A nanobody against elongation factor 1-beta

The binder covers a mixed surface on elongation factor 1-beta from Hyperthermus butylicus: a largely hydrophobic stretch of strands and loops, bordered by glutamates. All structures and outcomes described here are model predictions rather than experimental results.

Target sequence: MARVLVVTTVYPSSPEINLDELVEKIKSKLPSDYEITRYDKVPIAFGLNALKLYVIIPEESEGGTSKLEEILQSVEGVEEIEVEAVHRISEY

Starting nanobody (VHH) sequence: QLQLVESGGGLVQAGGSMRLSCAASGSITGRAVGWHRQAPGKQRELVAAIFRRLKNYDDSVKGRFTISRDNTKNTVYLQMNSLKVEDTAVYYCARADSDGSGTEYWGQGTQVTVSS

Predicted structure:
Amino acid sequence: MARVLVVTTVYPSSPEINLDELVEKIKSKLPSDYEITRYDKVPIAFGLNALKLYVIIPEESEGGTSKLEEILQSVEGVEEIEVEAVHRISEY
Amino acid sequence: QLQLVESGGGLVQAGGSMRLSCAASGSITGRAVGWHRQAPGKQRELVAAIFRRLKNYDDSVKGRFTISRDNTKNTVYLQMNSLKVEDTAVYYCARADSDGSGTEYWGQGTQVTVSS
């Protein structure tokens, strides 16, 4: 079964939001076959930070990354998201 | 060379309002821009910053100050309401370099004086 690695930057709605807690909120809304394998807190400037997510999803996911993006946008504390990269992962 | 020019400062009574502008000679699209201030005898401190829709405010100005940007004019604004005497300072605009170098570009500053 082929999978896709999606690299997504998540911009929080406030700098006061704890990004580790935001990741936990995101995890609770993800389907069981979606997996966050890594995340980084990326400094921007002047005390502003973003969350960089590495998410593995099934290749046959509806609309490629559309479902992931919809889920991310639905999470309280997420202001904006940007898909940076999409990589197909061969499994077998 | 990128130049940042602050304007809109001056004298205002406590409780009043004032809007500062930071005009950039080059693009600020996709860049973080911050307002800082330095009161006499104090270190320069961050007041507010903006990157895309994300905004950061010092606790002392939350609810009173609003940062915004107009990318078509390469300009960032600081709307200051309910001004207090302790807001008296020279206000500086700065833009961060997005290449990871940590380089910042600074304006010359504009004086804001709040009278009681």

Numbering runs sequentially along each chain, not by an antibody scheme. At the start, the target's Phe46 sits among binder residues Ala32, His36, Leu46, Ala49, Ala94 and Ala96. The binder's CDR2 covers target Tyr11, Ile44 and Leu48, and its arginines pair with target Glu79, Glu80 and Glu82. Each design is built on, and compared with, the parent sequence, meaning the best binder so far.

Under Asn56→Tyr, in CDR2, the predicted affinity hardly moves. Asparagine touches target Pro15 and Leu48 and hydrogen-bonds to the Phe46 backbone; tyrosine bonds to the Pro12 backbone instead and reaches Ser13 and Ile44. The binder shifts, and its Ala32 and Ala49 leave target Phe46, so gains and losses may cancel.

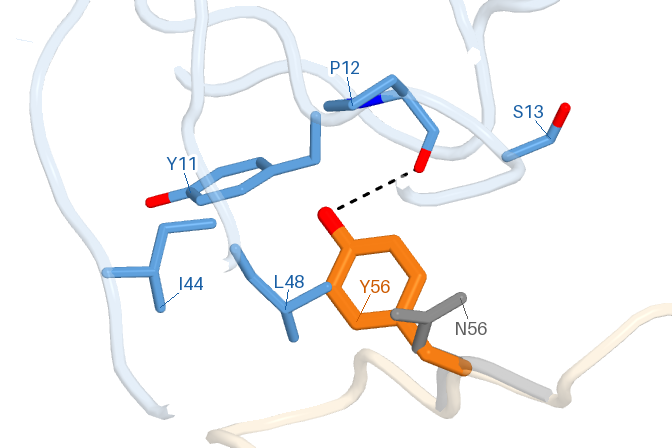
Asn56→Tyr near target Pro12, Ser13, Ile44 and Leu48, with the old binder laid onto the new pose, the old side chain gray, the new one orange and target residues blue. Throughout, dashed lines are the polar contacts of just the one model drawn; the text follows the consensus of the predictions, so the two can differ.

The binder bearing Phe51→His/Asn56→Leu/Glu104→Phe is predicted to perform like the parent sequence. In CDR2, histidine keeps the old ring's contacts with target Tyr11 and Ile44, while leucine retains Leu48 but gives up the hydrogen bond. In CDR3, Phe104 meets target Phe46, which glutamate only grazed, without net benefit.

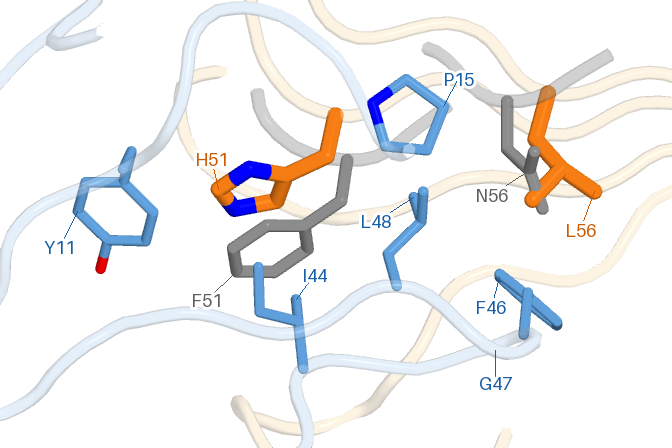
Asn56→Leu and Phe51→His with target Tyr11, Ile44, Phe46 and Leu48.

The modelled outcome of Phe51→His/Asn56→Leu/Glu104→Ala is a complex of about the same stability. His51 again stands in for phenylalanine, Leu56 lies against target Gly47 and Leu48, and Ala104 scarcely reaches target Phe46. In this background, side-chain size at binder position 104 seems to matter little.

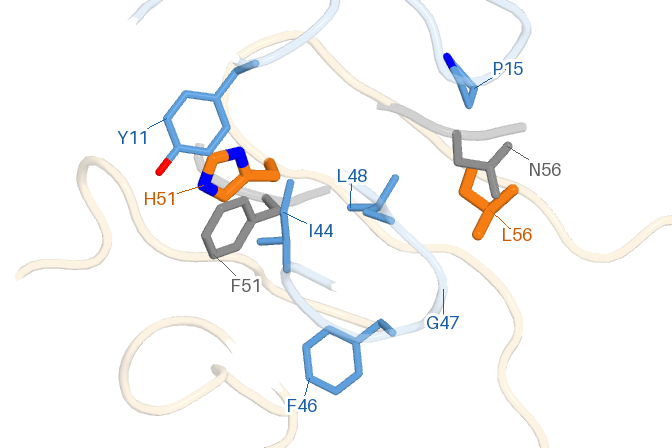
Asn56→Leu and Phe51→His with target Tyr11, Ile44, Gly47 and Leu48.

Carrying Val33→Ala/Gly34→Leu/Lys55→Trp, the computed complex appears about as stable as that of the parent sequence. Leu34 in CDR1 makes a contact with target Phe46 that glycine could hardly offer, but binder Ala32, His36 and Ala49 lose theirs, which suggests an even exchange. Binder positions 33 and 55 remain peripheral.

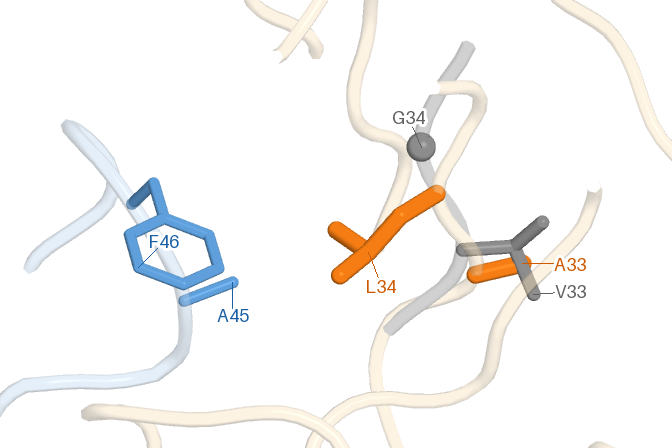
Gly34→Leu and Val33→Ala with target Ala45 and Phe46.

The model suggests that Val33→Ala/Leu54→Thr/Lys55→Leu has little effect on recognition of the target. Thr54 in CDR2 stays against target Ser14 and Leu48 and trades leucine's nonpolar contact with Pro12 for a hydrogen bond to its backbone. The other replacements only brush the target. The starting nanobody remains the parent sequence.

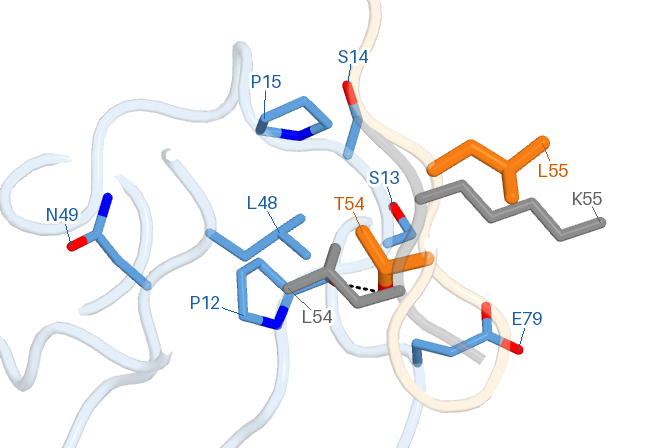
Leu54→Thr and Lys55→Leu with target Pro12, Ser14, Pro15 and Leu48.

When Ala32→Leu/Arg52→Leu/Lys55→Val is modelled, the complex is greatly destabilized. No reliable pose emerges, so only the old contacts offer clues. Leucine cannot reproduce the salt bridges from Arg52 to target Glu80 and Glu82, and enlarging Ala32 may crowd target Phe46. Either could be responsible.

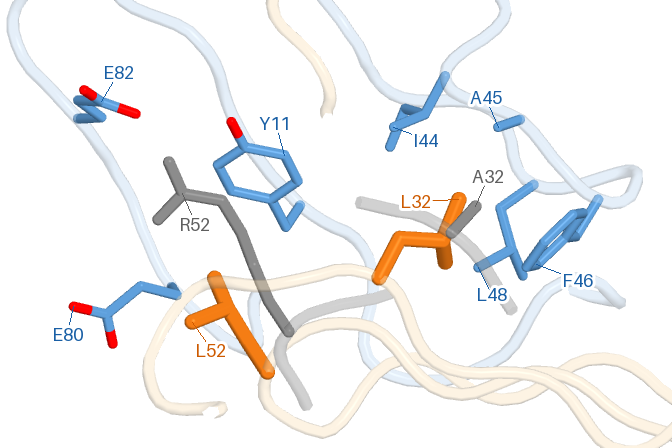
Arg52→Leu and Ala32→Leu with target Tyr11, Phe46, Glu80 and Glu82.

Under Asp99→Phe, the predicted affinity moves slightly upward. This CDR3 aspartate has no lasting partner, whereas phenylalanine rests on target Ile44. An aromatic ring plausibly suits that hydrophobic strand better than a carboxylate, which prefers water. The replacement enters the parent sequence.

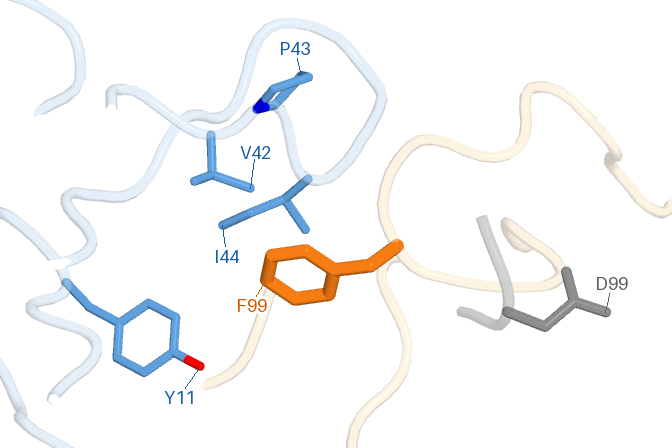
Asp99→Phe near target Tyr11, Val42, Pro43 and Ile44, with the old binder laid onto the new pose.

The binder bearing Gly34→Val/Ala49→Leu/Lys55→Ile is predicted to fall far below the parent sequence, and it cannot be placed with confidence. Ala49 in CDR2 lies directly against target Phe46, with binder Gly34 nearby, so enlarging both may leave the ring too little room. Leucine was tolerated at position 34, so bulk there is not a sufficient explanation.

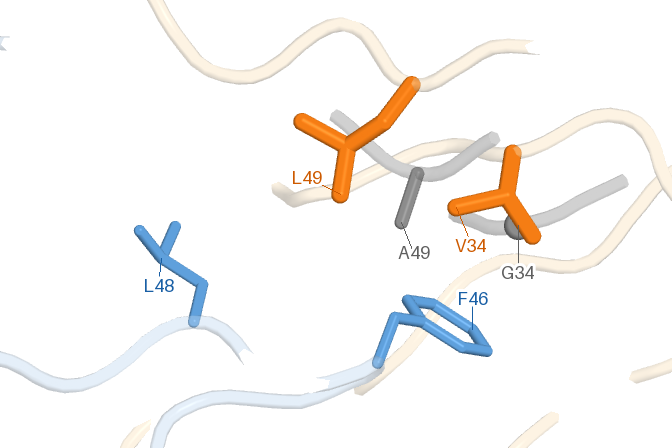
Ala49→Leu and Gly34→Val with target Phe46 and Leu48.

The computed outcome of Ala32→Ile/Gly34→Phe/Gly100→Trp is a much less stable complex, again without a dependable pose. The CDR1 replacements add volume around target Phe46. Gly100 in CDR3 makes a main-chain hydrogen bond with target Ile44, which a less flexible, bulky tryptophan might disturb. These effects cannot be separated.

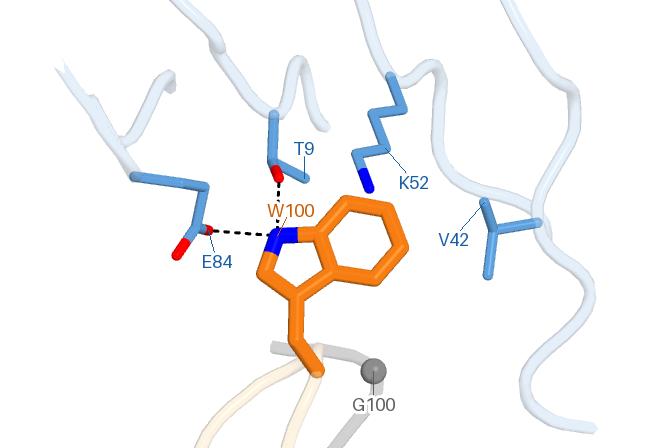
Gly100→Trp near target Thr9, Val42, Lys52 and Glu84, with the old binder laid onto the new pose.

Carrying Ala49→Trp/Arg53→Asn/Phe99→Leu, the modelled complex appears far less stable, and its arrangement is uncertain. Tryptophan may overfill the space beside target Phe46, asparagine lacks the charge that paired with target Glu79, and leucine removes the ring lying on target Ile44. Any of these could contribute.

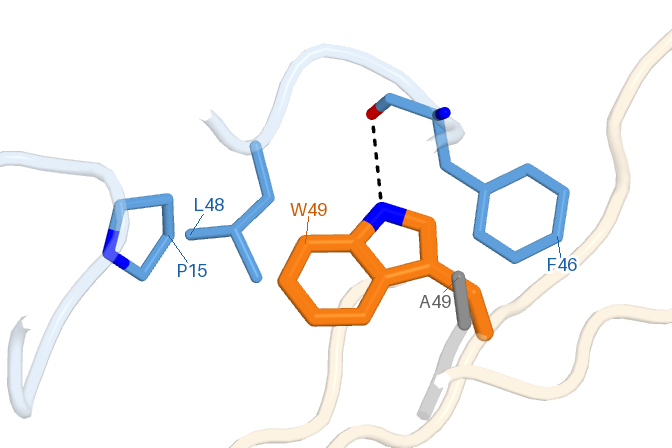
Ala49→Trp with target Pro15, Phe46 and Leu48.

The model suggests that Lys55→Thr/Asn56→Lys/Ser98→Pro enhances recognition of the target. Lys56 hydrogen-bonds to the target backbone at Gly47, where asparagine used Phe46. Binder Thr55 and Pro98 make little contact themselves, but Phe99 now reaches target Pro43 and Ala50 and forms a main-chain hydrogen bond with Ile44. Proline may steady CDR3, although it is not tested alone. All three replacements are carried forward.

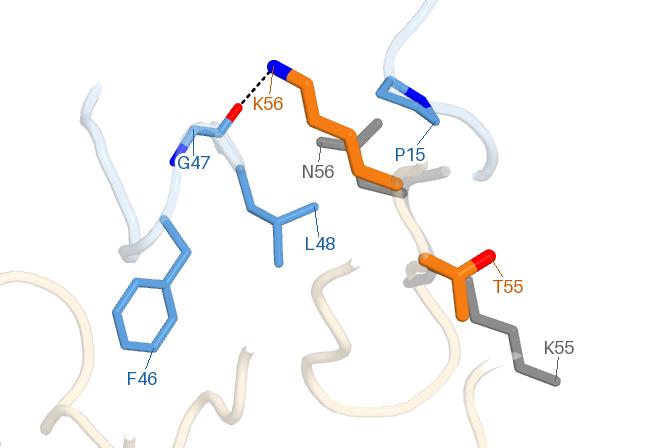
Asn56→Lys and Lys55→Thr with target Pro15, Phe46, Gly47 and Leu48.

When the reversion Lys56→Asn is modelled, the stability of the complex is essentially unaffected. Asparagine keeps target Pro15 and Leu48 but loses the bond to Gly47. That bond therefore seems dispensable, and the preceding gain more likely involves binder Thr55, Pro98 or both. The parent sequence keeps Lys56.

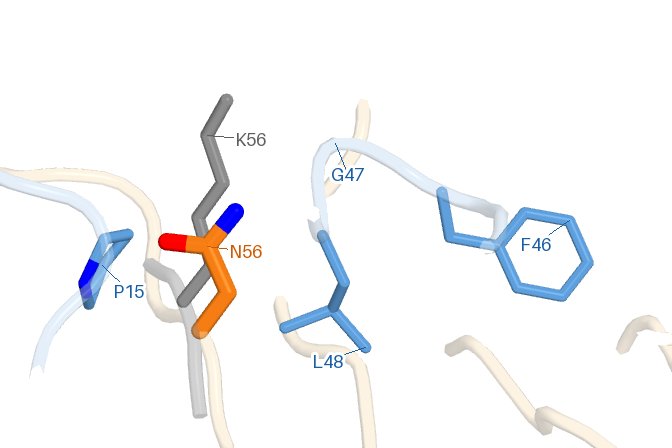
Lys56→Asn with target Pro15, Phe46, Gly47 and Leu48.

Under Phe51→His/Lys56→Leu/Phe99→Gly, the predicted affinity moves downward. His51 and Leu56 preserve the old packing, though the hydrogen bond to target Gly47 goes. Phe99 had spread across target Tyr11, Val42, Pro43, Ile44 and Ala50, whereas glycine merely skims Ile44. As His51 and Leu56 were tolerated earlier, the missing ring at position 99 is the likeliest cause.

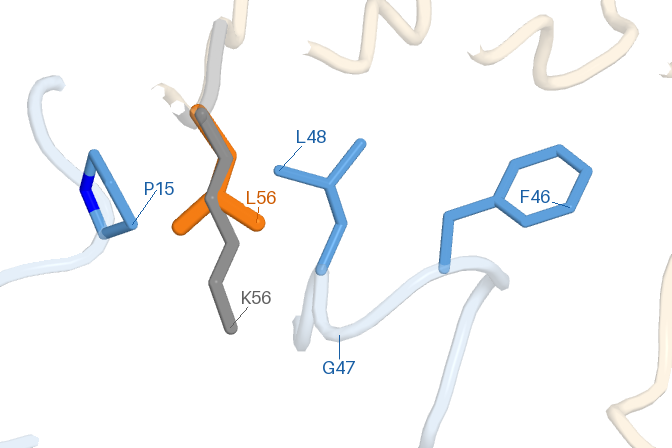
Lys56→Leu with target Pro15, Phe46, Gly47 and Leu48.

The binder bearing Leu54→Phe is predicted to underperform the parent sequence. The ring keeps target Pro12 but leaves Ser14 and Leu48 for Tyr11, Ile44 and Glu79. Leucine and the tolerated threonine both touch target Ser14 and Leu48, so this spot probably fits a modest side chain better than an aromatic one.

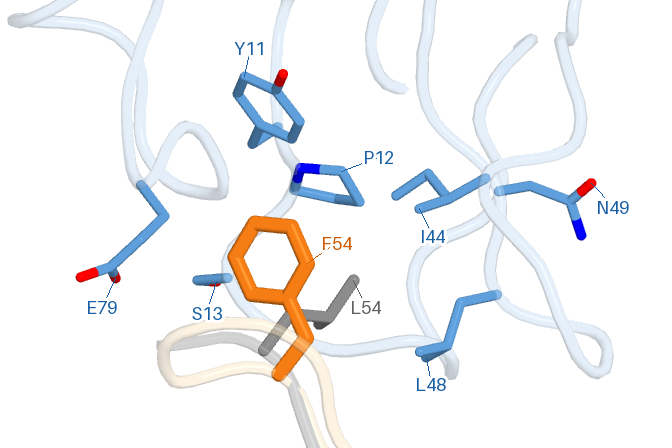
Leu54→Phe with target Tyr11, Pro12, Ile44, Leu48 and Glu79.

The predicted outcome of Arg31→Tyr/Val33→Phe/Glu104→Ile is a more stable complex. Isoleucine settles against target Phe46, putting hydrocarbon where a charged group hardly made contact. In CDR1, position 31 still has no steady partner and position 33 stays marginal, so contacts do not explain any part they play. Ile104 is a plausible contributor, but it is not isolated, and phenylalanine reached the same ring earlier without a gain. This design becomes the parent sequence.

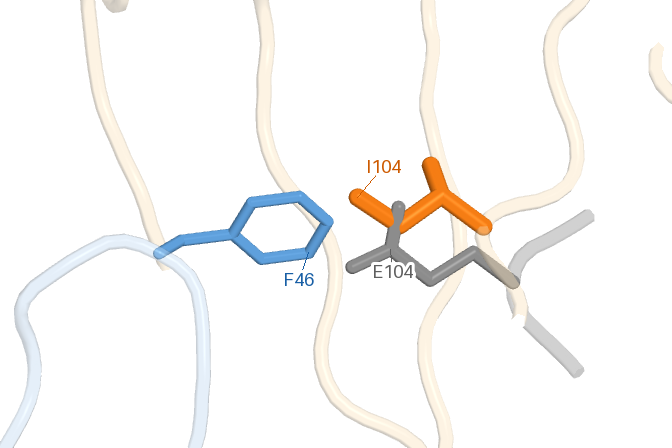
Glu104→Ile with target Phe46.

Carrying Phe33→Leu/Arg53→Tyr/Phe99→Leu, the computed complex appears far less stable than that of the parent sequence. Tyr53 touches target Glu79 but forfeits arginine's salt bridges to Glu79 and Glu80. Leu99, although hydrophobic, has no lasting hold on the patch around target Ile44. Both losses probably matter, while position 33 remains at the fringe.

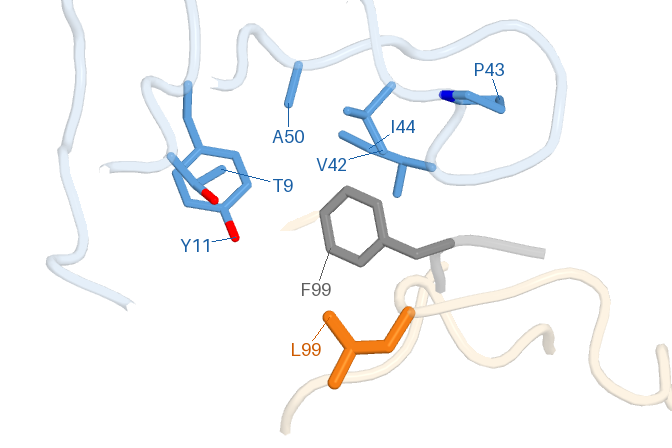
Phe99→Leu with target Tyr11, Val42, Pro43, Ile44 and Ala50.

The model suggests that Phe33→Tyr/Asp97→Val/Phe99→Gly hinders recognition of the target. Binder positions 33 and 97 make only glancing contact before and after. Gly99 forms main-chain hydrogen bonds with target Pro43 and Ile44, but these apparently cannot make up for the ring's packing. Binder Arg53 also loses its salt bridge to target Glu80.

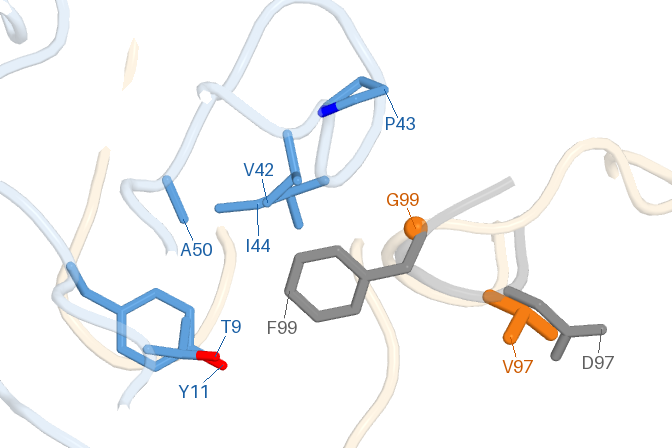
Phe99→Gly and Asp97→Val with target Tyr11, Val42, Pro43 and Ile44.

When Phe51→His/Lys56→Leu/Phe99→Gly is modelled on the present parent sequence, the complex is greatly destabilized. His51 holds its contacts, Leu56 lies along target Pro15, Gly47 and Leu48 without lysine's hydrogen bond, and Gly99 has no persistent contact. Losing Phe99 again seems the main cost.

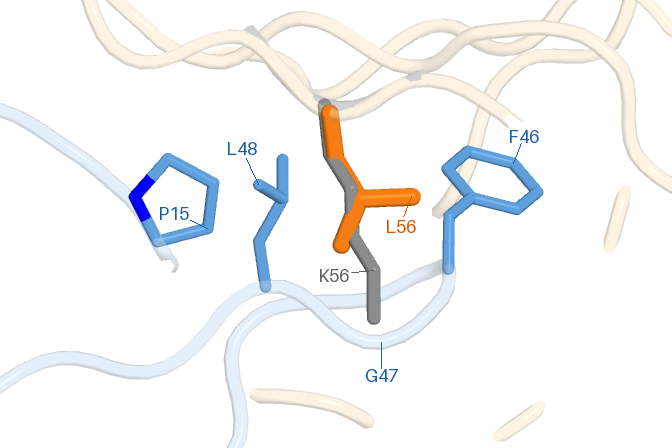
Lys56→Leu with target Pro15, Phe46, Gly47 and Leu48.

The best design overall carries Arg31→Tyr/Val33→Phe/Lys55→Thr/Asn56→Lys/Ser98→Pro/Asp99→Phe/Glu104→Ile. It is predicted to be far better than the starting nanobody, with moderate confidence in the modelled interface.

Final sequence: QLQLVESGGGLVQAGGSMRLSCAASGSITGYAFGWHRQAPGKQRELVAAIFRRLTKYDDSVKGRFTISRDNTKNTVYLQMNSLKVEDTAVYYCARADPFGSGTIYWGQGTQVTVSS

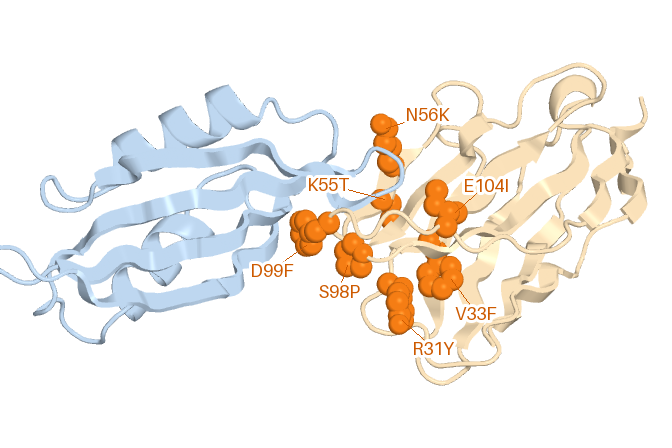
The whole final complex, with the target pale blue, the binder pale orange and side chains that differ from the start as orange spheres.

The predictions favor a binder that surrounds the target's Phe46 while leaving it room. Binder Ala32, His36, Leu46, Ala49, Ala94, Ala96 and Ile104 line that pocket. Positions 32 and 49 are best kept small, since every design enlarging either fares far worse, although always alongside other replacements. In CDR3, the predictions favor phenylalanine at position 99 to cover the target's strands around Ile44, and its reach is broader in designs with Thr55 and Pro98.

In CDR2, they favor a ring at position 51, a modest side chain such as leucine or threonine at 54, and arginines at 52 and 53 facing target Glu79, Glu80 and Glu82. Framework Lys62 adds a salt bridge to target Glu16, though its value is untested, and binder position 56 accepts varied chemistry. The changes to avoid, on this evidence, are crowding the pocket from positions 32 or 49, neutralizing the CDR2 arginines, placing phenylalanine at 54, and trading Phe99 for leucine or glycine.